Tuning a helical minibinder against a Lacticaseibacillus ArsR-type protein

The starting design was an 80-residue minibinder with three helices laid across a largely hydrophobic face of its target, an HTH arsR-type domain-containing protein from Lacticaseibacillus. All structures and changes in binding described here were computed, and none was measured.

Target sequence: MNAQQLAEAVKIFKVLSNDTRVRILYFLKNHEADVTTITAGLNIDQPQVSHQLAMLYRYRLVSRRRVGRHVYYVLDEPHVLTVVDAMLAHVSHETAGQPVKL

Starting binder: RRRRRRAAANPAEEEILDFLEDLLERLEEEFGDEDEDTPAGRRIMRVFKRTLRHWIQNGPPPEFLPTYRAWKRFLRARAQ

The binder's first helix ran along target L6, A9, V10 and F13. Its second reached from target S17 and D19 across to M87 and H90, and its third covered target M1, E8, I12, V80 and V83. Every edit below is to the binder, and each variant was built on the best design so far and compared with it.

The first variant combined R26T in helix 1 with R76M in helix 3, and predicted binding was reduced. Binder R26 had lain against target L6 and V10, whereas the shorter threonine reached only V10. Position 76 grazed target Q5 with either side chain. Contacts with target V100 and L102 also disappeared, so lost coverage may explain the drop.

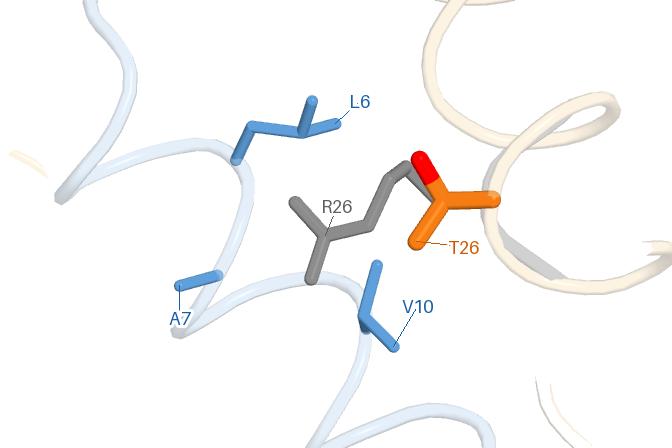
R26T is shown near target L6, A7 and V10, with the old side chain in gray, the new one in orange and target residues in blue. In every panel, a dashed line is a polar contact in that particular model; the description keeps to bonds found in a majority of the models.

With Y68F and R76W, both in helix 3, predicted binding was essentially unchanged. Phenylalanine rested on target M1 as tyrosine had, which suggests that the hydroxyl was dispensable. Tryptophan made fuller contact with target Q5 than arginine did, to no evident benefit, and the starting design stayed in place.

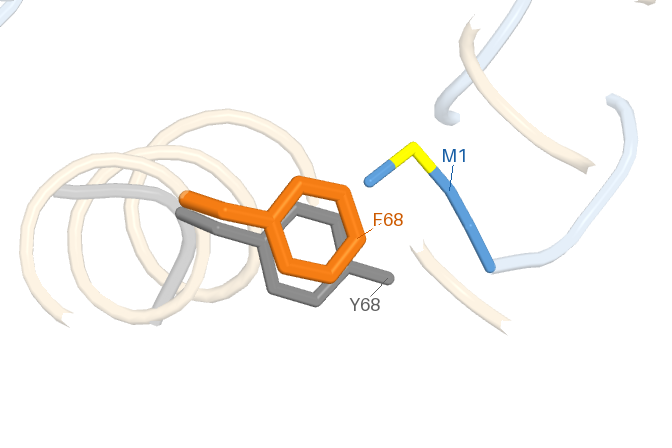
Y68F is shown beside target M1.

Next came E36I, in the loop after helix 1, with W71F and F74M in helix 3. Computed binding went up. Binder E36 gave up a salt bridge to target R21 and a hydrogen bond to H51, and isoleucine settled against target S17. Phenylalanine at 71 kept the tryptophan's contacts with target A9, I12, F13 and V83, but lost V80 and a hydrogen bond to the H79 backbone. Methionine at 74 held on to target E77 and V80 while releasing I12.

Elsewhere, binder F31 gained target V10 and K14, binder F64 gained target A86, and binder E30 lost its salt bridge to K14. A better hydrophobic fit may have outweighed the missing polar bonds, though no single edit can be credited. All three were carried forward.

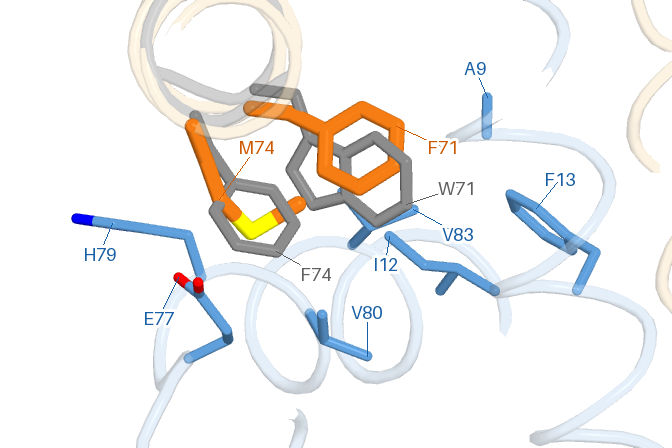
W71F and F74M are shown among target A9, I12, F13, E77, H79, V80 and V83.

A variant with F19Y in helix 1, F31Y in the loop and L52F in helix 2 was far less likely to bind, by the model. Tyrosine at 19 traded target M1 and A9 for A3, keeping L6, and tyrosine at 31 kept target K14 but lost V10. Where leucine at 52 had touched only target M87, phenylalanine also reached M1, A9 and F13. Binder L23 lost A9 and F13 at the same time, so the new ring may have displaced existing packing.

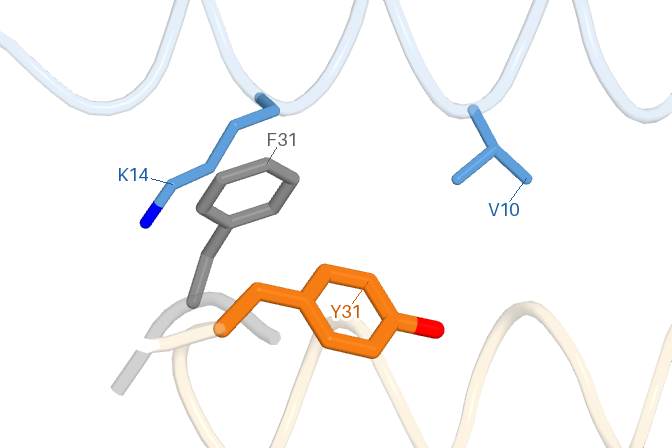
F31Y is shown near target V10 and K14, with the old binder laid onto the new pose.

Combining T51Q in helix 2 with A70D and R76E in helix 3 left computed binding about level. Glutamine at 51 stayed on target M87, added a hydrogen bond to its backbone and swapped H90 for V91. Aspartate at 70 met target H79 as alanine had, and glutamate at 76 leaned on target Q5. These positions seem able to accommodate polar groups, but the edits were not kept.

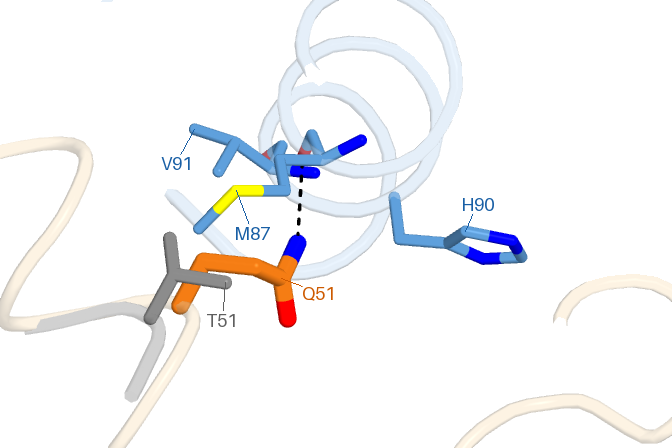
T51Q is shown with target M87, H90 and V91.

D22Y and E30M in helix 1, together with Y68L in helix 3, were expected to reduce affinity. Tyrosine at 22 touched only target L6, like the aspartate before it. Methionine at 30 lay on target V10 and K14, where glutamate had merely brushed V10, but binder F31 lost both residues and binder L23 lost V10. Leucine at 68 no longer held target M1. The methionine may simply have taken over its neighbours' surface while M1 lost a partner.

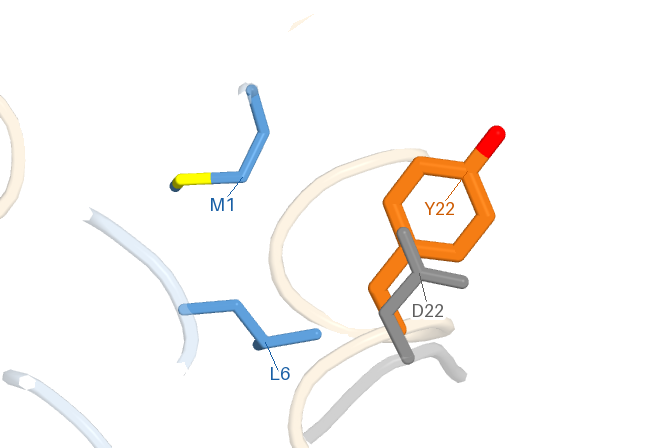
D22Y is shown next to target M1 and L6.

For I36M in the loop and A79T at the end of helix 3, the model saw no real difference in binding. Position 36 moved from target S17 to K14, and position 79 kept target Q4 while exchanging Q5 for E8. Both looked like even trades at the rim, and neither was adopted.

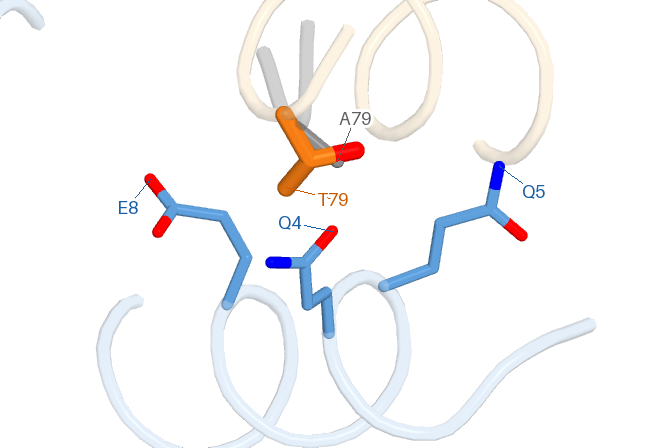
A79T is shown near target Q4, Q5 and E8.

The pair A40G and I44L, early in helix 2, was expected to enhance affinity. Alanine at 40 had sat against target D19, which glycine hardly touched. Leucine at 44 kept D19 and reached target V22 in place of S17, and binder T38 gained a hydrogen bond to D19. Removing a methyl group and moving a branch point plausibly let this end of the helix seat better, although the two effects were not separated. This became the best design so far.

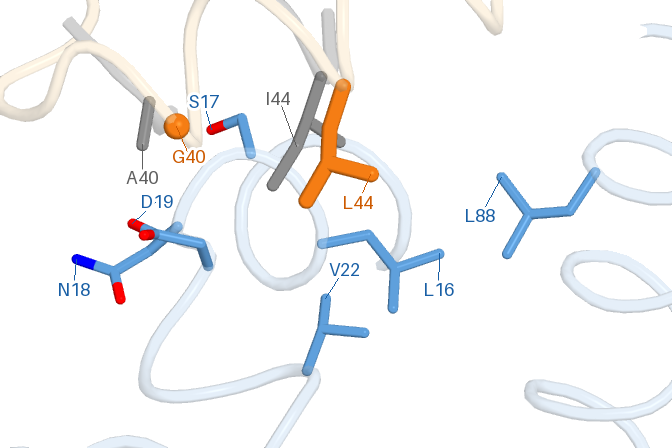
I44L and A40G are shown with target L16, S17, N18, D19, V22 and L88.

Computed binding went down with G41T in helix 2 and L75I in helix 3. Threonine pressed on target S17 and N18, which glycine had only skimmed, while isoleucine kept all of the leucine's partners, target M1, Q5, E8 and A9. Binder R43 gained a salt bridge to target D19, but binder L23, F31 and I36 each lost a contact. Bulk at 41 may have nudged the binder, and both new residues are beta-branched, which helices tend to disfavor.

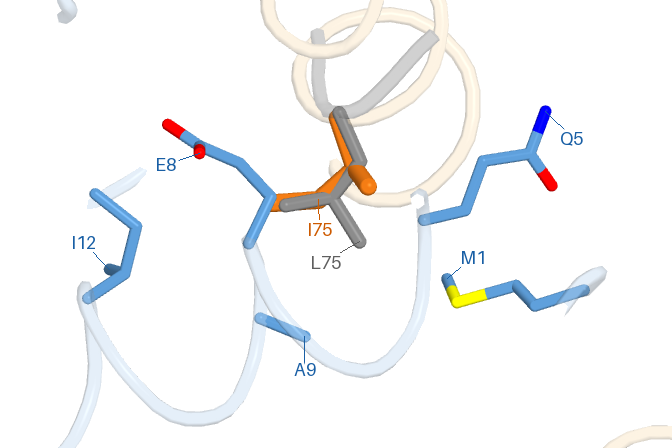
L75I is shown against target M1, Q5, E8, A9 and I12.

When G40P in helix 2 was joined by L75N and R78K in helix 3, predicted binding fell sharply. Proline touched target D19, but the hydrogen bond from binder T38 was lost. The polar asparagine at 75 retained only target Q5. Binder R78 had lain on target I12, formed salt bridges with E8 and E77, and hydrogen bonded to the backbone of Y59 and R60, whereas lysine scarcely reached R60. Arginine's broad guanidinium group can serve several partners at once, so keeping the charge alone was probably not enough.

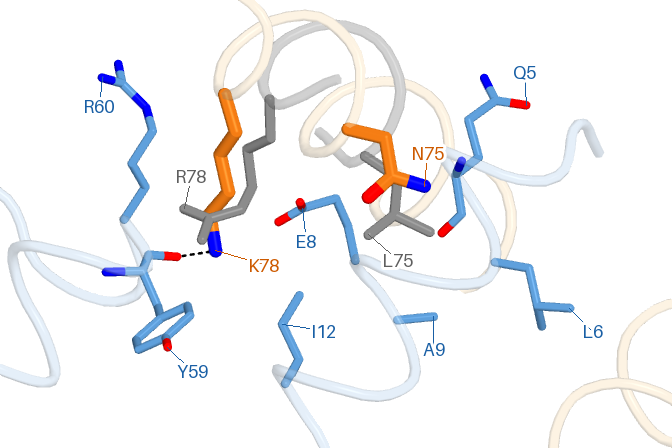
R78K and L75N are shown with target Q5, L6, E8, A9, I12, Y59 and R60, the old binder laid onto the new pose.

Y68Q, K72N and R76M, all in helix 3, made the design less likely to bind, by the model. Binder Y68 and K72 had both rested on target M1, but glutamine had no lasting contact and asparagine only grazed it. Closer contact between methionine at 76 and target Q5 did not compensate. Alongside the earlier phenylalanine and leucine variants, this suggests that M1 is best covered by an aromatic ring at 68.

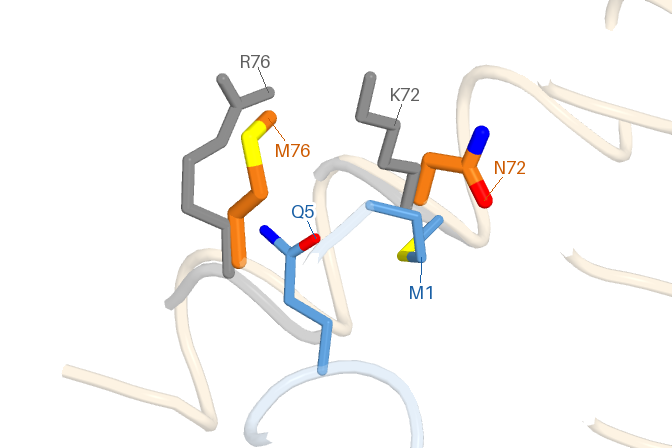
K72N and R76M are shown beside target M1 and Q5.

With R26E and L27Y in helix 1, predicted binding was greatly reduced. Glutamate still touched target V10, as arginine had. Tyrosine kept the leucine's contact with target F13 and added hydrogen bonds to the F13 backbone and to S17. The contacts do not explain this result, though the charge reversal or the cost of burying a larger, more polar side chain could have contributed.

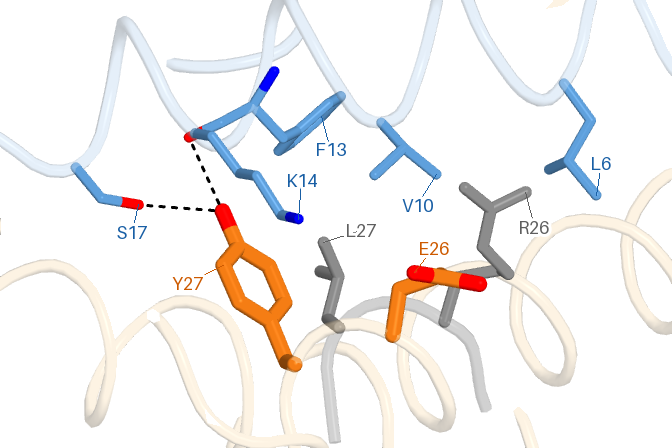
L27Y and R26E are shown with target L6, V10, F13, K14 and S17.

The helix 3 edits F64Q, F71E and L75I sent computed binding steeply down. Glutamine at 64 remained on target A86, but glutamate at 71 kept only V83, abandoning target A9 and I12. Isoleucine at 75 lost target M1 and E8 this time, and binder R78 lost its salt bridge to E77. Placing a carboxylate in a hydrophobic patch is a likely cause, since it must shed water without gaining a charged partner.

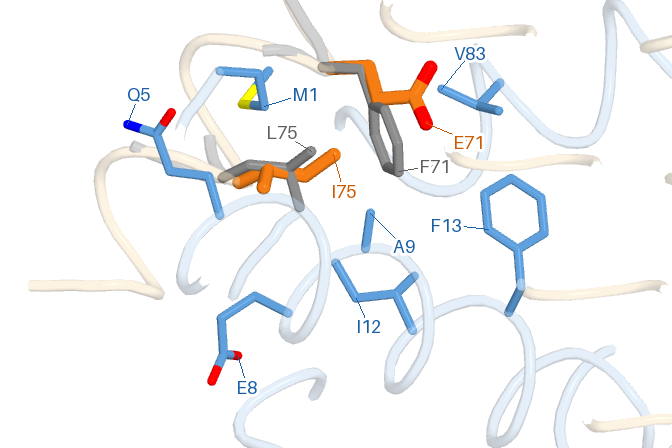
L75I and F71E are shown among target M1, Q5, E8, A9, I12, F13 and V83.

L23E in helix 1 and F31Y in the loop were expected to reduce affinity substantially. Binder L23 had covered target A9 and F13, while glutamate barely met V10. Tyrosine at 31 left target V10 and K14 for a faint touch on Y59. The whole binder shifted, pulling its F19 off target M1, L6 and A9, and new polar bonds from the loop did not make up for it. A charge facing nonpolar surface could account for this, though F31Y was also present in an earlier large drop.

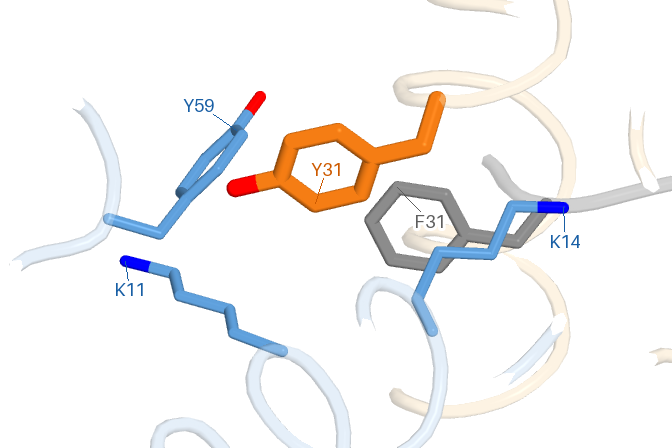
F31Y is shown near target K11, K14 and Y59, with the old binder laid onto the new pose.

Predicted binding was lower with I36R in the loop and F48M in helix 2. Arginine found no stable partner where isoleucine had rested on target S17. Methionine kept target F13 and M87 but lost L16, so a flexible chain may fill this central hollow less well than a ring.

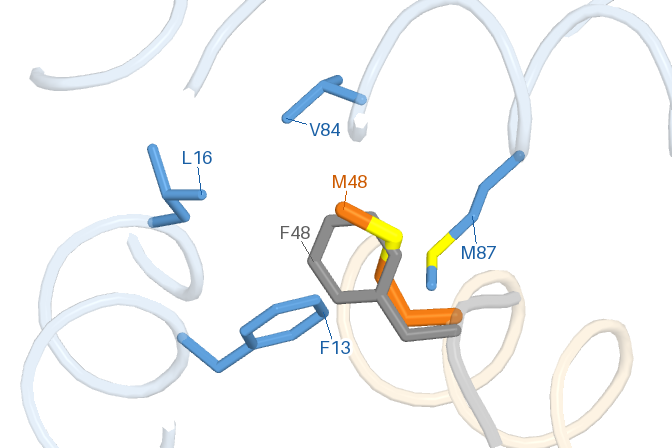
F48M is shown with target F13, L16, V84 and M87.

G41Y in helix 2 and T67Y in helix 3 produced a large fall in computed binding. Tyrosine at 41 pressed on target S17, while binder I36 lost that contact and binder T38 lost its hydrogen bond to target D19. At 67, tyrosine kept target T82 but exchanged V83 for A86. As with threonine at 41, the loop was disturbed, which hints at little room there, although neither substitution was tried alone.

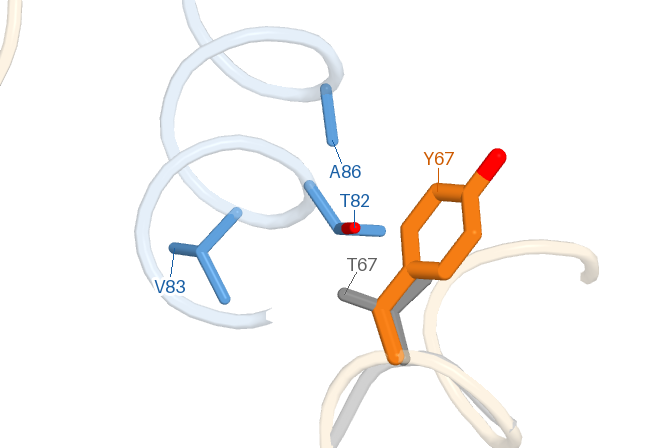
T67Y is shown against target T82, V83 and A86.

The best design overall carried E36I, A40G, I44L, W71F and F74M. Its predicted binding was much improved over the start, and the model was confident in its interface.

Final binder: RRRRRRAAANPAEEEILDFLEDLLERLEEEFGDEDIDTPGGRRLMRVFKRTLRHWIQNGPPPEFLPTYRAFKRMLRARAQ

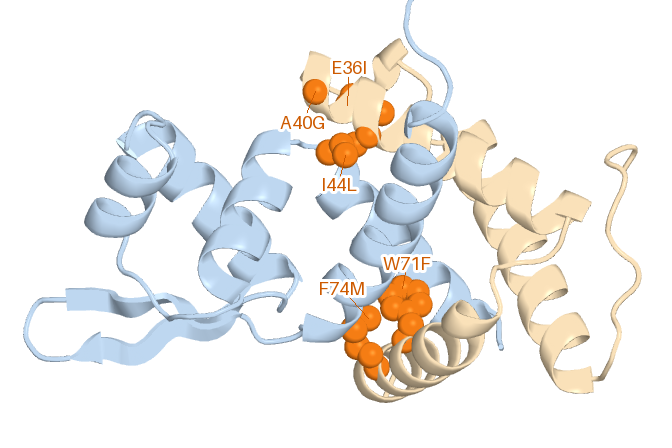
The whole final complex is shown with the target in pale blue, the binder in pale orange and the side chains that differ from the start as orange spheres.

For this target, the predictions favor close-fitting nonpolar side chains over the patch formed by A9, V10, I12, F13, L16, V83 and M87. The binder supplied these with phenylalanine at 19, 31, 48 and 71 and leucine at 23, 27, 52 and 75, with W55 extending the cover to target H90. They also favor an aromatic residue at binder 68 over target M1, and arginine at 78 to span target E8 and E77. Near target S17, D19 and V22, the preferred binder combination was I36, G40, G41 and L44, with T38 hydrogen bonding to D19.

Since edits always came in groups, the individual preferences are inferences. Even so, the predictions argue against acidic residues at binder 23 and 71, bulk at 41, tyrosine at 31, and shorter or more polar replacements at 75 and 78. Extra hydrogen bonds or rim contacts brought no computed gain when they came at the expense of the central packing.